# Helical minibinder design against a bacterial DUF1499 domain-containing protein

Target sequence: MCKQLWAGRLVIVAALALNGCSGGRPPLNLGVTEGRLAPCPDSPNCVSSQAADENQRIEALRYTGDTTQARNRLLAVLNRMERVHLRQADADYLHAEFSSAWFGFIDDVEFQFNPPGVIQARSASRTGYYDFGVNRERVNAIRAQFDAPR

Starting binder, 90 residues: DIKKKAKQIIEVGAEMIKEVKKDSDDDSEEAKELKDAIKEVIKFIIDFLMHGYGDDPSKLLFFLQIIRQKFPENPKVLKILIKLLEKFIH

Folding the sequences together gives this model.
């Protein structure tokens, strides 16, 4: 008597096309160019500590002391989070992919350790237009964990 | 009008999320999962509008089937999805 579950088997190839758009390749504009993370596009699904527009602006992370210790602390935060994949971990730059639970949408989260004591952050969805504030909430959650006593 | 339809769909999604908060404890795991699912469905519909809108409405039926797999037999979610699809198709 599970016929409604079987209705999902009337499957057309559209899901493969949609998943291919969201999970494939990192955008080409990731990374640091001329000392800065990429600007946010004109869309509400991107936030950056370097954005001029207040609707896209977030606070950077801040630390005292050694940059390497701060980087390792941030890596520990990221490693405790769900559905995260660390793509790049340089001395002064981190890139992590966050995937959504249901459809596997990818958000790219980047951190730049510049200047000393400051970690610039950018969180942007690869696809879609509106993110319901998920990118901002993610960076705020990361900052809260980074700032918490250990 | 893609922009206008997207705004309407976002507004409906915000109302759905607000209704979840009224019905359950804000911190429950079930409420978090339902809110996340609503957000992902809305993002998916908007992405479909922007990419494959002129191709084939059968891609939309395929979305519905995947969502039914993720939300097995939840009448409240299905009713809201049907309402969203009605605004989306027109």
């Amino acid at each position: 008597m599970c016929k409604q579950l079987w209705a999902g088997r009337l499957v057309i190839v559209a899901a493969l096309a949609l998943n291919g758009c969201s999970g494939g390749r990192p955008p080409l504009n990731l990374g640091v160019t001329e000392g800065r993370l990429a600007p946010c596009p004109d869309s509400p699904n991107c936030v950056s500590s370097q954005a001029a527009d207040e609707n896209q602006r977030i606070e950077a992370l801040r630390y005292t002391g050694d940059t390497t210790q701060a980087r390792n602390r941030l890596l520990a935060v990221l490693n405790r989070m769900e559905r995260v994949h660390l793509r790049q971990a340089d001395a002064d730059y981190l890139h992590a992919e966050f995937s959504s639970a249901w459809f596997g949408f990818i958000d790219d989260v980047e951190f730049q350790f510049n200047p000393p004591g400051v970690i610039q952050a950018r969180s942007a969805s690869r696809t879609g237009y509106y993110d319901f504030g998920v990118n901002r909430e993610r960076v705020n959650a990361i900052r809260a964990q980074f700032d918490a006593p250990r | 009008d893609i922009k206008k339809k997207a705004k309407q769909i976002i507004e409906v999604g915000a109302e759905m999320i607000k209704e979840v908060k009224k019905d359950s404890d804000d911190d429950s795991e079930e409420a978090k999962e339902l809110k996340d699912a609503i957000k992902e469905v809305i993002k998916f519909i908007i992405d479909f509008l922007m990419h494959g809108y002129g191709d084939d409405p059968s891609k939309l039926l395929f979305f519905l089937q995947i969502i039914r797999q993720k939300f097995p037999e939840n009448p409240k979610v299905l009713k809201i999805l049907i309402k969203l699809l009605e605004k989306f198709i027109h």

The site on the DUF1499 protein comprised a hydrophobic N-terminal helix and two aromatic-rich stretches, S100–F105 and G128–F132. In the starting binder, helix 2 lay across both stretches, helix 1 met target Y130 and F132, and helix 3 reached the target's N-terminal helix, W102 and F103. All structures and binding changes described here were computed, not measured in the lab. Every replacement was made in the binder.

## 1. I42→E + K59→Y

In the starting design, I42 in helix 2 rested against target F132, and K59 in helix 3 against target A14. Predicted binding deteriorated after these replacements, so the starting design was kept. The mutant could not be placed reliably on the target. A carboxylate is a poor substitute for isoleucine beside a phenyl ring, which may explain the loss, although the tyrosine could also have contributed.

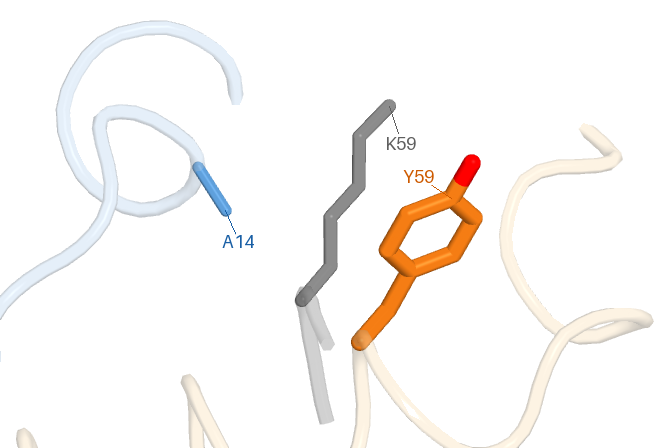
K59→Y near target A14, overlaid on the earlier pose, with the old side chain gray, the new one orange and the target blue. These views use one predicted model apiece and draw its polar contacts as dashes; the discussion ignores those that don't recur across predictions.

## 2. A37→L

A37 in helix 2 touched target W102. The A37→L mutant showed improved predicted binding and became the best design so far. L37 still met W102, and the pose shifted: binder V41 reached target F103, while binder K43 touched target G128 and hydrogen-bonded to the backbone of target T127. Leucine probably covered the broad indole ring better than a methyl group could.

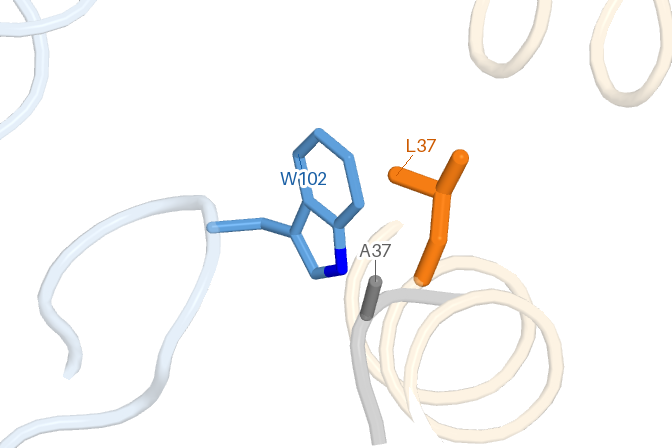
A37→L beside target W102.

## 3. E33→K + F44→Y

In helix 2, E33 made a backbone hydrogen bond to target W102, and F44 touched target L18. These replacements left predicted binding about level with the best design so far, and neither was kept. K33 retained the bond, as expected for a main-chain interaction. In a shifted pose, Y44 met target F103 and F105, while binder K43 lost target T127 and G128. Gains and losses may have cancelled.

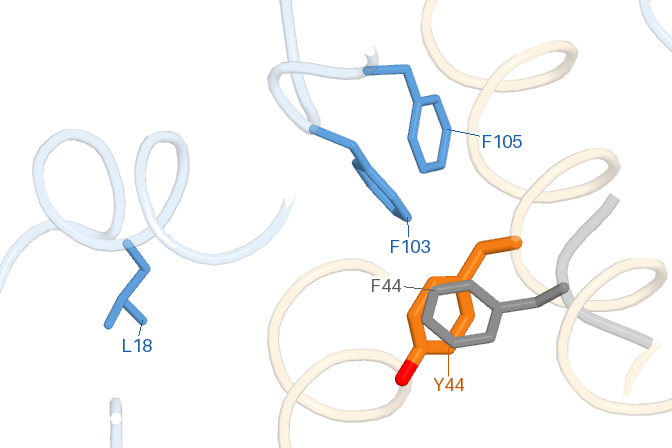
F44→Y with target L18, F103 and F105.

## 4. D47→V + K59→I

D47 in helix 2 lay against target G128, while K59 by now had no consistent partner. This mutant was predicted to bind more tightly than the best design so far, and both replacements were carried forward.

V47 only grazed G128, and I59 made no lasting contact. The pose moved, however, bringing binder F48 onto target V13 and L16 and binder F44 onto target C21. Binder K43 lost target T127 and G128, and binder M50 lost target Y129. Removing charges may have helped the binder settle against the hydrophobic target helix, but neither replacement was tested alone.

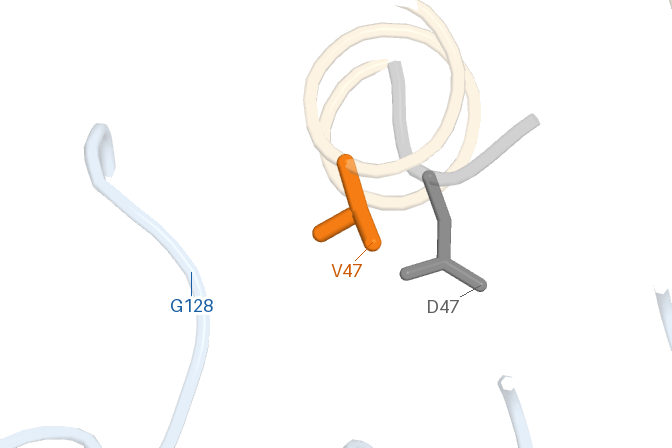
D47→V near target G128, with the old binder overlaid on the new pose.

## 5. E40→Y

E40 in helix 2 hydrogen-bonded to target S100 and to the backbone of target A101, W102 and F103, while nestling against S100, W102, F103 and F105. Predicted binding deteriorated sharply after E40→Y, and the mutant was dropped. No dependable pose emerged. A carboxylate can accept hydrogen bonds from several backbone NH groups in a loop, an arrangement that a bulky phenol probably could not reproduce.

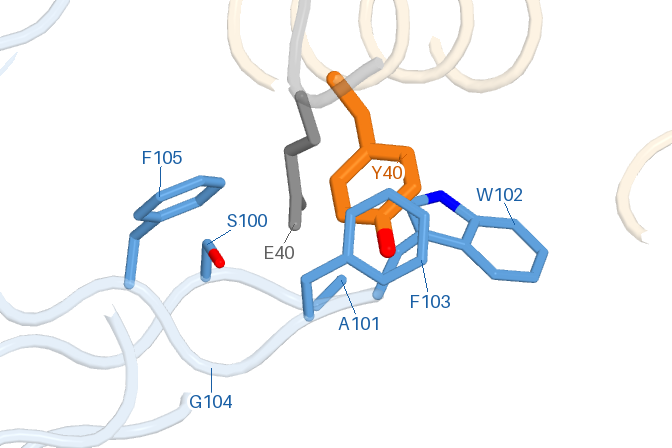
E40→Y overlaid on the earlier pose, with target S100–F105.

## 6. E40→T + S58→E

E40 held its hydrogen bonds to target S100–F103, and S58 in helix 3 touched target W6. The mutant showed greatly reduced predicted binding and was discarded. Its position on the target was uncertain. Threonine was probably too short to reach the loop backbone, though a new charge beside W6 may also have hurt.

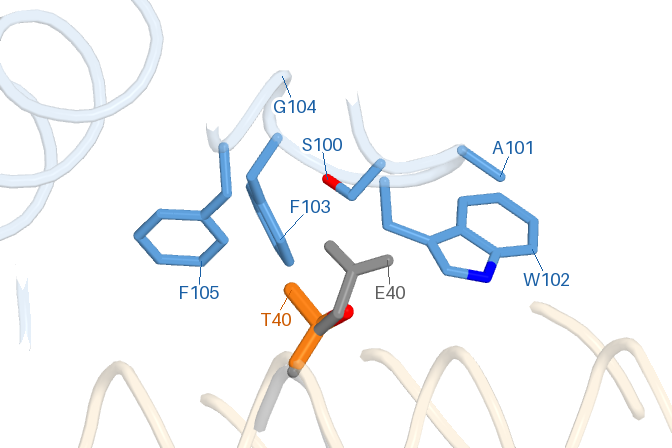
E40→T with target S100–F105.

## 7. K43→P + S58→V

K43 in helix 2 lay against target F105, and S58 against target W6. With these replacements, predicted binding fell far below that of the best design so far, which was retained. The modelled complex was too uncertain to give contacts. Proline lacks the backbone NH that a helix needs and may have distorted helix 2 about a turn from binder E40. The valine's effect could not be separated.

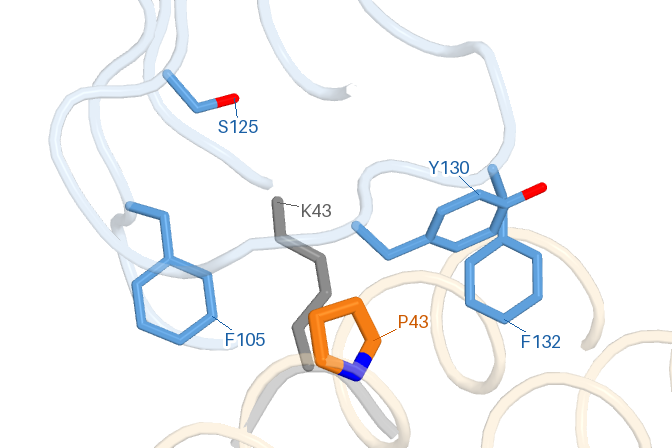
K43→P with target F105, S125, Y130 and F132.

## 8. K39→H

K39 in helix 2 leaned on target F132. The mutant was predicted to bind more loosely than the best design so far and was not kept. H39 still touched F132, but binder I17 lost that ring, and binder F44 lost target C21. Lysine's flexible methylene chain may have fitted around F132 better than the shorter, stiffer histidine.

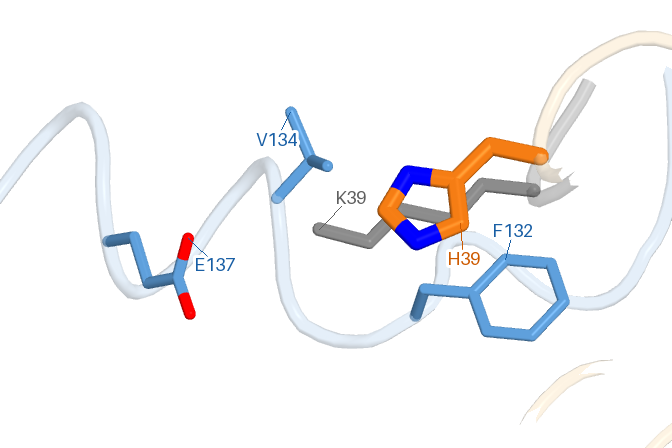
K39→H with target F132, V134 and E137.

## 9. D36→P + L37→K + F62→L

In helix 2, D36 brushed target W102, and L37 covered target W102 and F103. F62 in helix 3 met target L10. Predicted binding deteriorated severely after these replacements, and none was kept. No reliable pose was found. Each had a plausible cost: a proline within a helix, a charge at a hydrophobic contact, and a smaller side chain against the target helix. Their shares remained unknown.

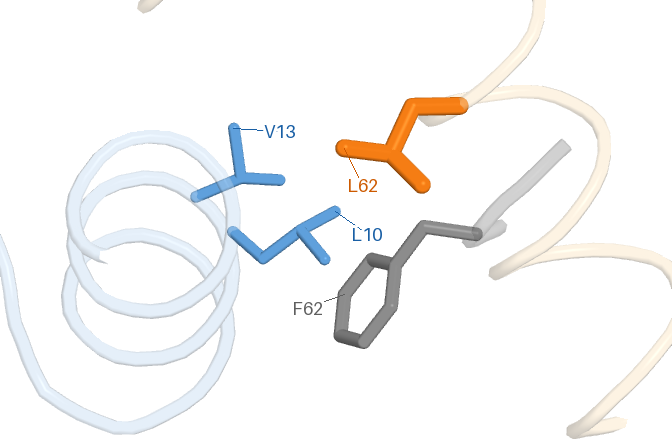
F62→L with target L10 and V13.

## 10. E40→Q + V47→R

E40 was hydrogen-bonded to target S100–F103, whereas V47 only skimmed target G128. The mutant showed much weaker predicted binding and was set aside. It had no well-defined placement. Glutamine has nearly the shape of glutamate, so the result was consistent with the loop needing a charged acceptor. It did not establish that, because a large cation at position 47 could have been disruptive too.

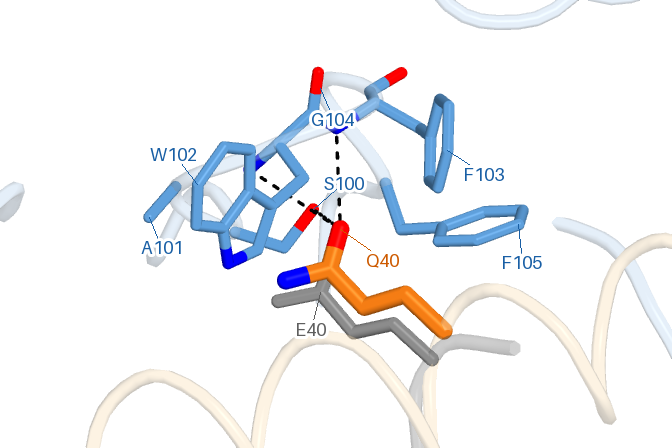
E40→Q with target S100–F105.

## 11. A14→K + V41→I

Binder A14 in helix 1 made marginal contact with target F132, and V41 in helix 2 touched target F103. These replacements raised predicted binding above that of the best design so far, and both were adopted. K14 lay against target Y130, I41 stayed on F103, and binder F44 lost target C21. Lysine's reach toward the tyrosine ring, isoleucine's extra carbon beside F103, or both may have improved the packing.

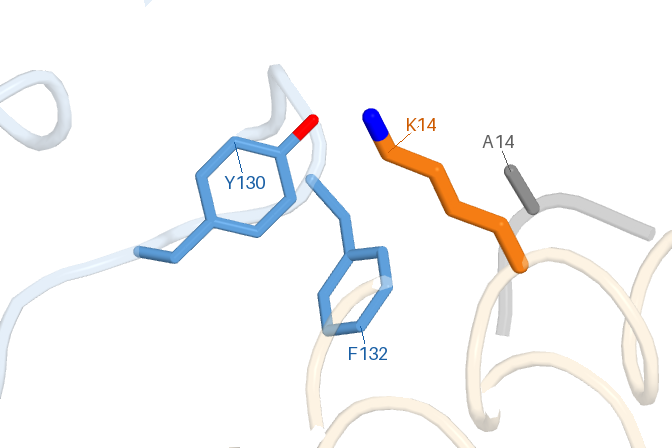
A14→K with target Y130 and F132.

## 12. K3→M + F44→M + K70→Y

K3 in helix 1 had no regular partner, F44 touched target A17 and F105, and K70 in helix 3 lay against target W102. This mutant was predicted to bind more tightly and took over as the best design so far.

M3 reached target Y129, M44 fitted against target F103 and F105, and Y70 kept the contact with W102. Flexible methionines adapt well to aromatic faces, and tyrosine offers a ring to pair with tryptophan. Any of these could have supplied the gain.

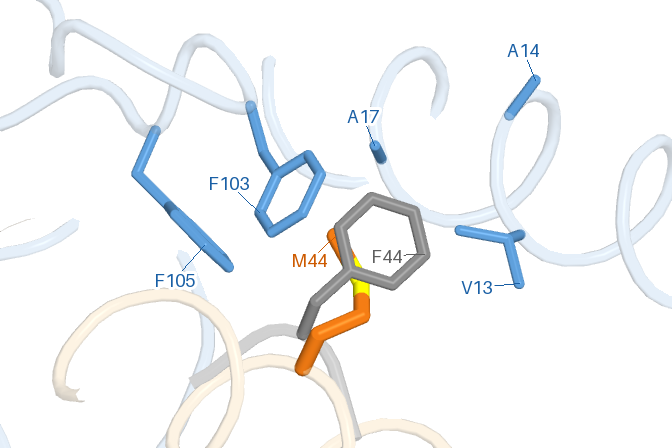
F44→M with target V13, A14, A17, F103 and F105.

## 13. E15→D

E15 in helix 1 made no persistent contact with the target. Predicted binding remained comparable after E15→D, and the replacement was not carried forward. D15 found no partner either. Shortening a side chain outside the interface while preserving its charge probably changed little that mattered to the target.

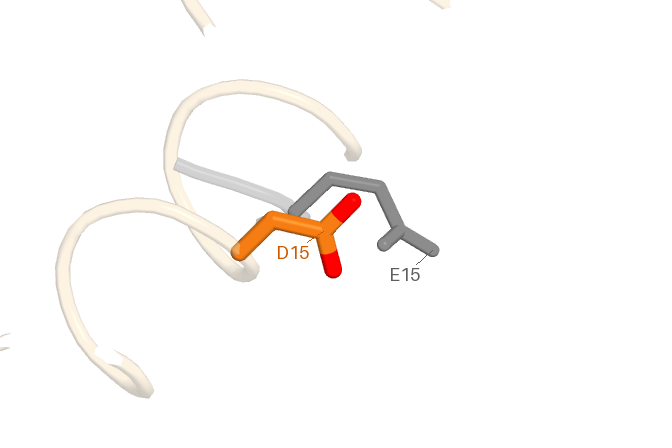
E15→D, with no target residue near enough to draw.

## 14. K7→L + M50→L

K7 in helix 1 had no stable contact, while M50 in helix 2 was again resting on target Y129. The mutant showed a large drop in predicted binding and was rejected. It gave no trustworthy pose. Branched leucine may have fitted Y129 less well than methionine, or losing K7 may have disturbed the binder itself. The known contacts did not explain so large a loss.

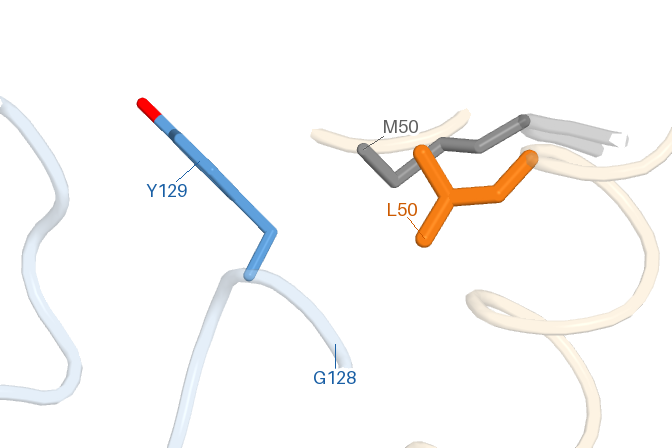
M50→L overlaid on the earlier pose, with target G128 and Y129.

## 15. D56→S

D56, in the loop between binder helices 2 and 3, had no consistent target partner. D56→S lowered predicted binding relative to the best design so far, so the aspartate stayed. S56 also lacked a partner, leaving the result unexplained by contacts. One possibility was that aspartate helped shape the loop or stabilize the start of helix 3.

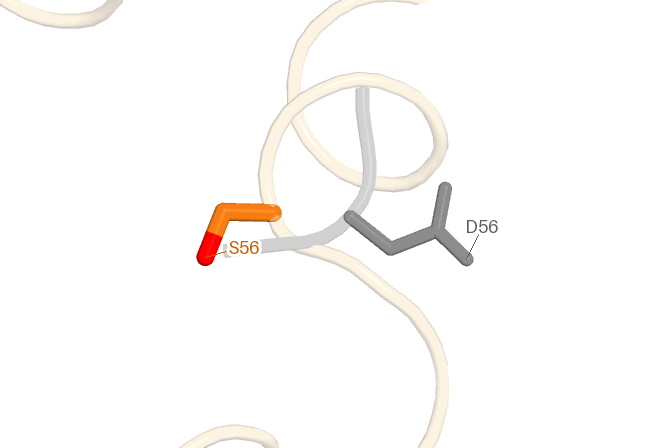
D56→S, with the old binder overlaid on the new pose and no target residue near enough to draw.

## 16. E40→R + F62→L

E40 engaged target S100–F103 and F105, and F62 now lay against both W6 and L10 of the target. The mutant was predicted to bind far more loosely than the best design so far and was dropped. Its pose was unresolved. Arginine put a long, positive hydrogen-bond donor where the loop apparently favored an acceptor. F62→L may have added to the loss, but its effect was not isolated here or in mutant 9.

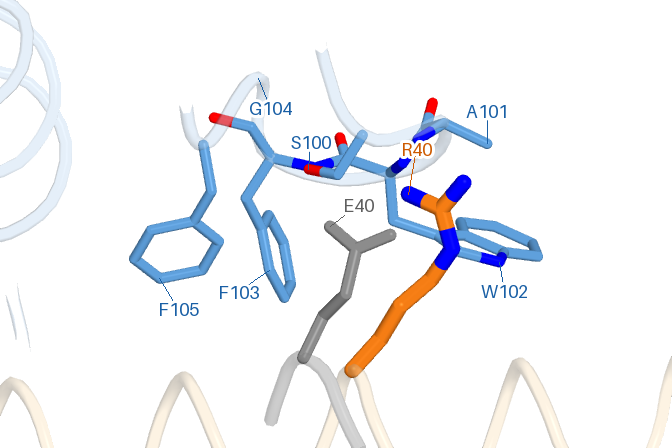
E40→R overlaid on the earlier pose, with target S100–F105.

## 17. I17→Q + F63→Y

I17 in helix 1 sat against target F132, and F63 in helix 3 against target F103. Predicted binding deteriorated after these replacements, and neither was retained.

Q17 scarcely reached F132, and Y63 had no lasting contact. Binder L37 and I66 lost target F103, and binder Y70 lost target W102, although binder K14 gained F132 and binder F71 gained F103. Both replacements added polarity at hydrophobic contacts, which probably loosened the packing around these rings.

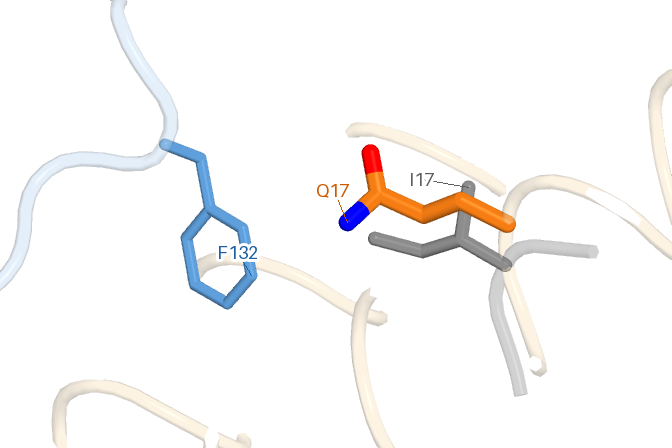
I17→Q beside target F132.

## 18. E40→K + F63→M

E40 formed its hydrogen bonds with target S100–F103, and F63 touched target F103. The mutant showed strongly reduced predicted binding and was not kept. It could not be positioned with confidence. Lysine cannot accept hydrogen bonds as a carboxylate does, which was the likeliest cause, though losing the ring at position 63 may also have mattered.

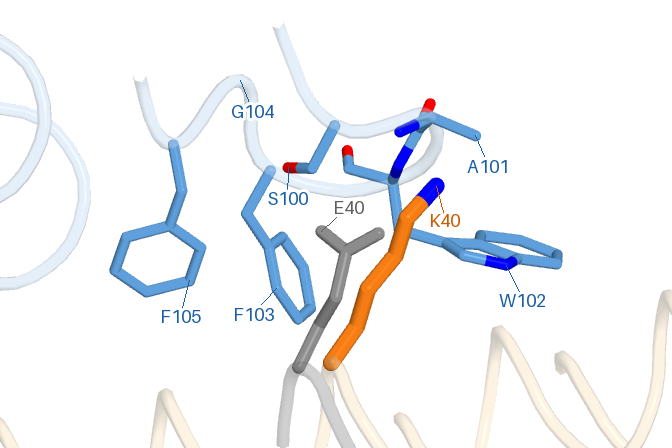
E40→K overlaid on the earlier pose, with target S100–F105.

## The final design and what the target wants

The best design overall was mutant 12, which carried K3→M + A14→K + A37→L + V41→I + F44→M + D47→V + K59→I + K70→Y relative to the start. It was predicted to bind far better than the starting design, with a confidently modelled interface.

Final sequence: DIMKKAKQIIEVGKEMIKEVKKDSDDDSEEAKELKDLIKEIIKMIIVFLMHGYGDDPSILLFFLQIIRQYFPENPKVLKILIKLLEKFIH

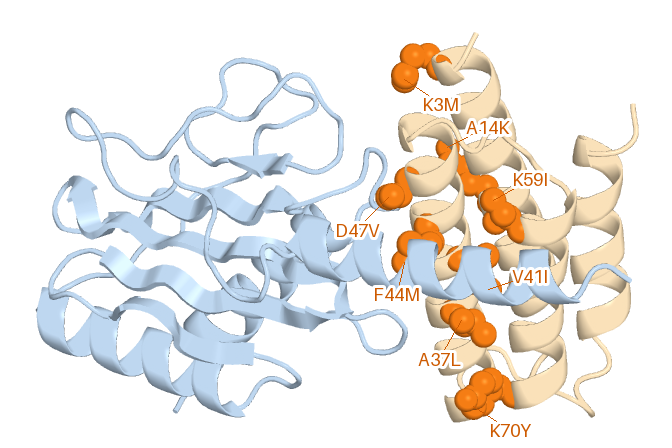
The whole final complex, with the target pale blue, the binder pale orange and side chains that differ from the start as orange spheres.

Above all, the predictions favored glutamate at binder position 40, hydrogen-bonded to target S100 and the A101–F103 backbone. Every mutant lacking it fared far worse, although only E40→Y was tested alone. Around it they favored hydrophobic and aromatic side chains: binder L37, I41, M44, F63, I66, Y70 and F71 together covered target W102, F103 and F105. Of these, only L37 had its benefit isolated.

On target Y129–F132, the favored partners were aliphatic or long and flexible. Binder M3, I10 and M50 met Y129, binder I10 and K14 met Y130, and binder I17, K39 and I42 surrounded F132, while binder K43 spanned target F105 and D131. The target's N-terminal helix took mostly nonpolar partners, with binder V47, F48, Y53, S58 and F62 lying along target W6, L10, I12, V13 and L16.

The predictions argued against replacing E40, against histidine at binder position 39, and against serine at 56, even though D56 had no steady target contact. With less certainty, because the replacements came in combinations, they also disfavored prolines in helix 2, polar side chains at binder positions 17, 37, 42 and 63, and leucine in place of M50 or F62.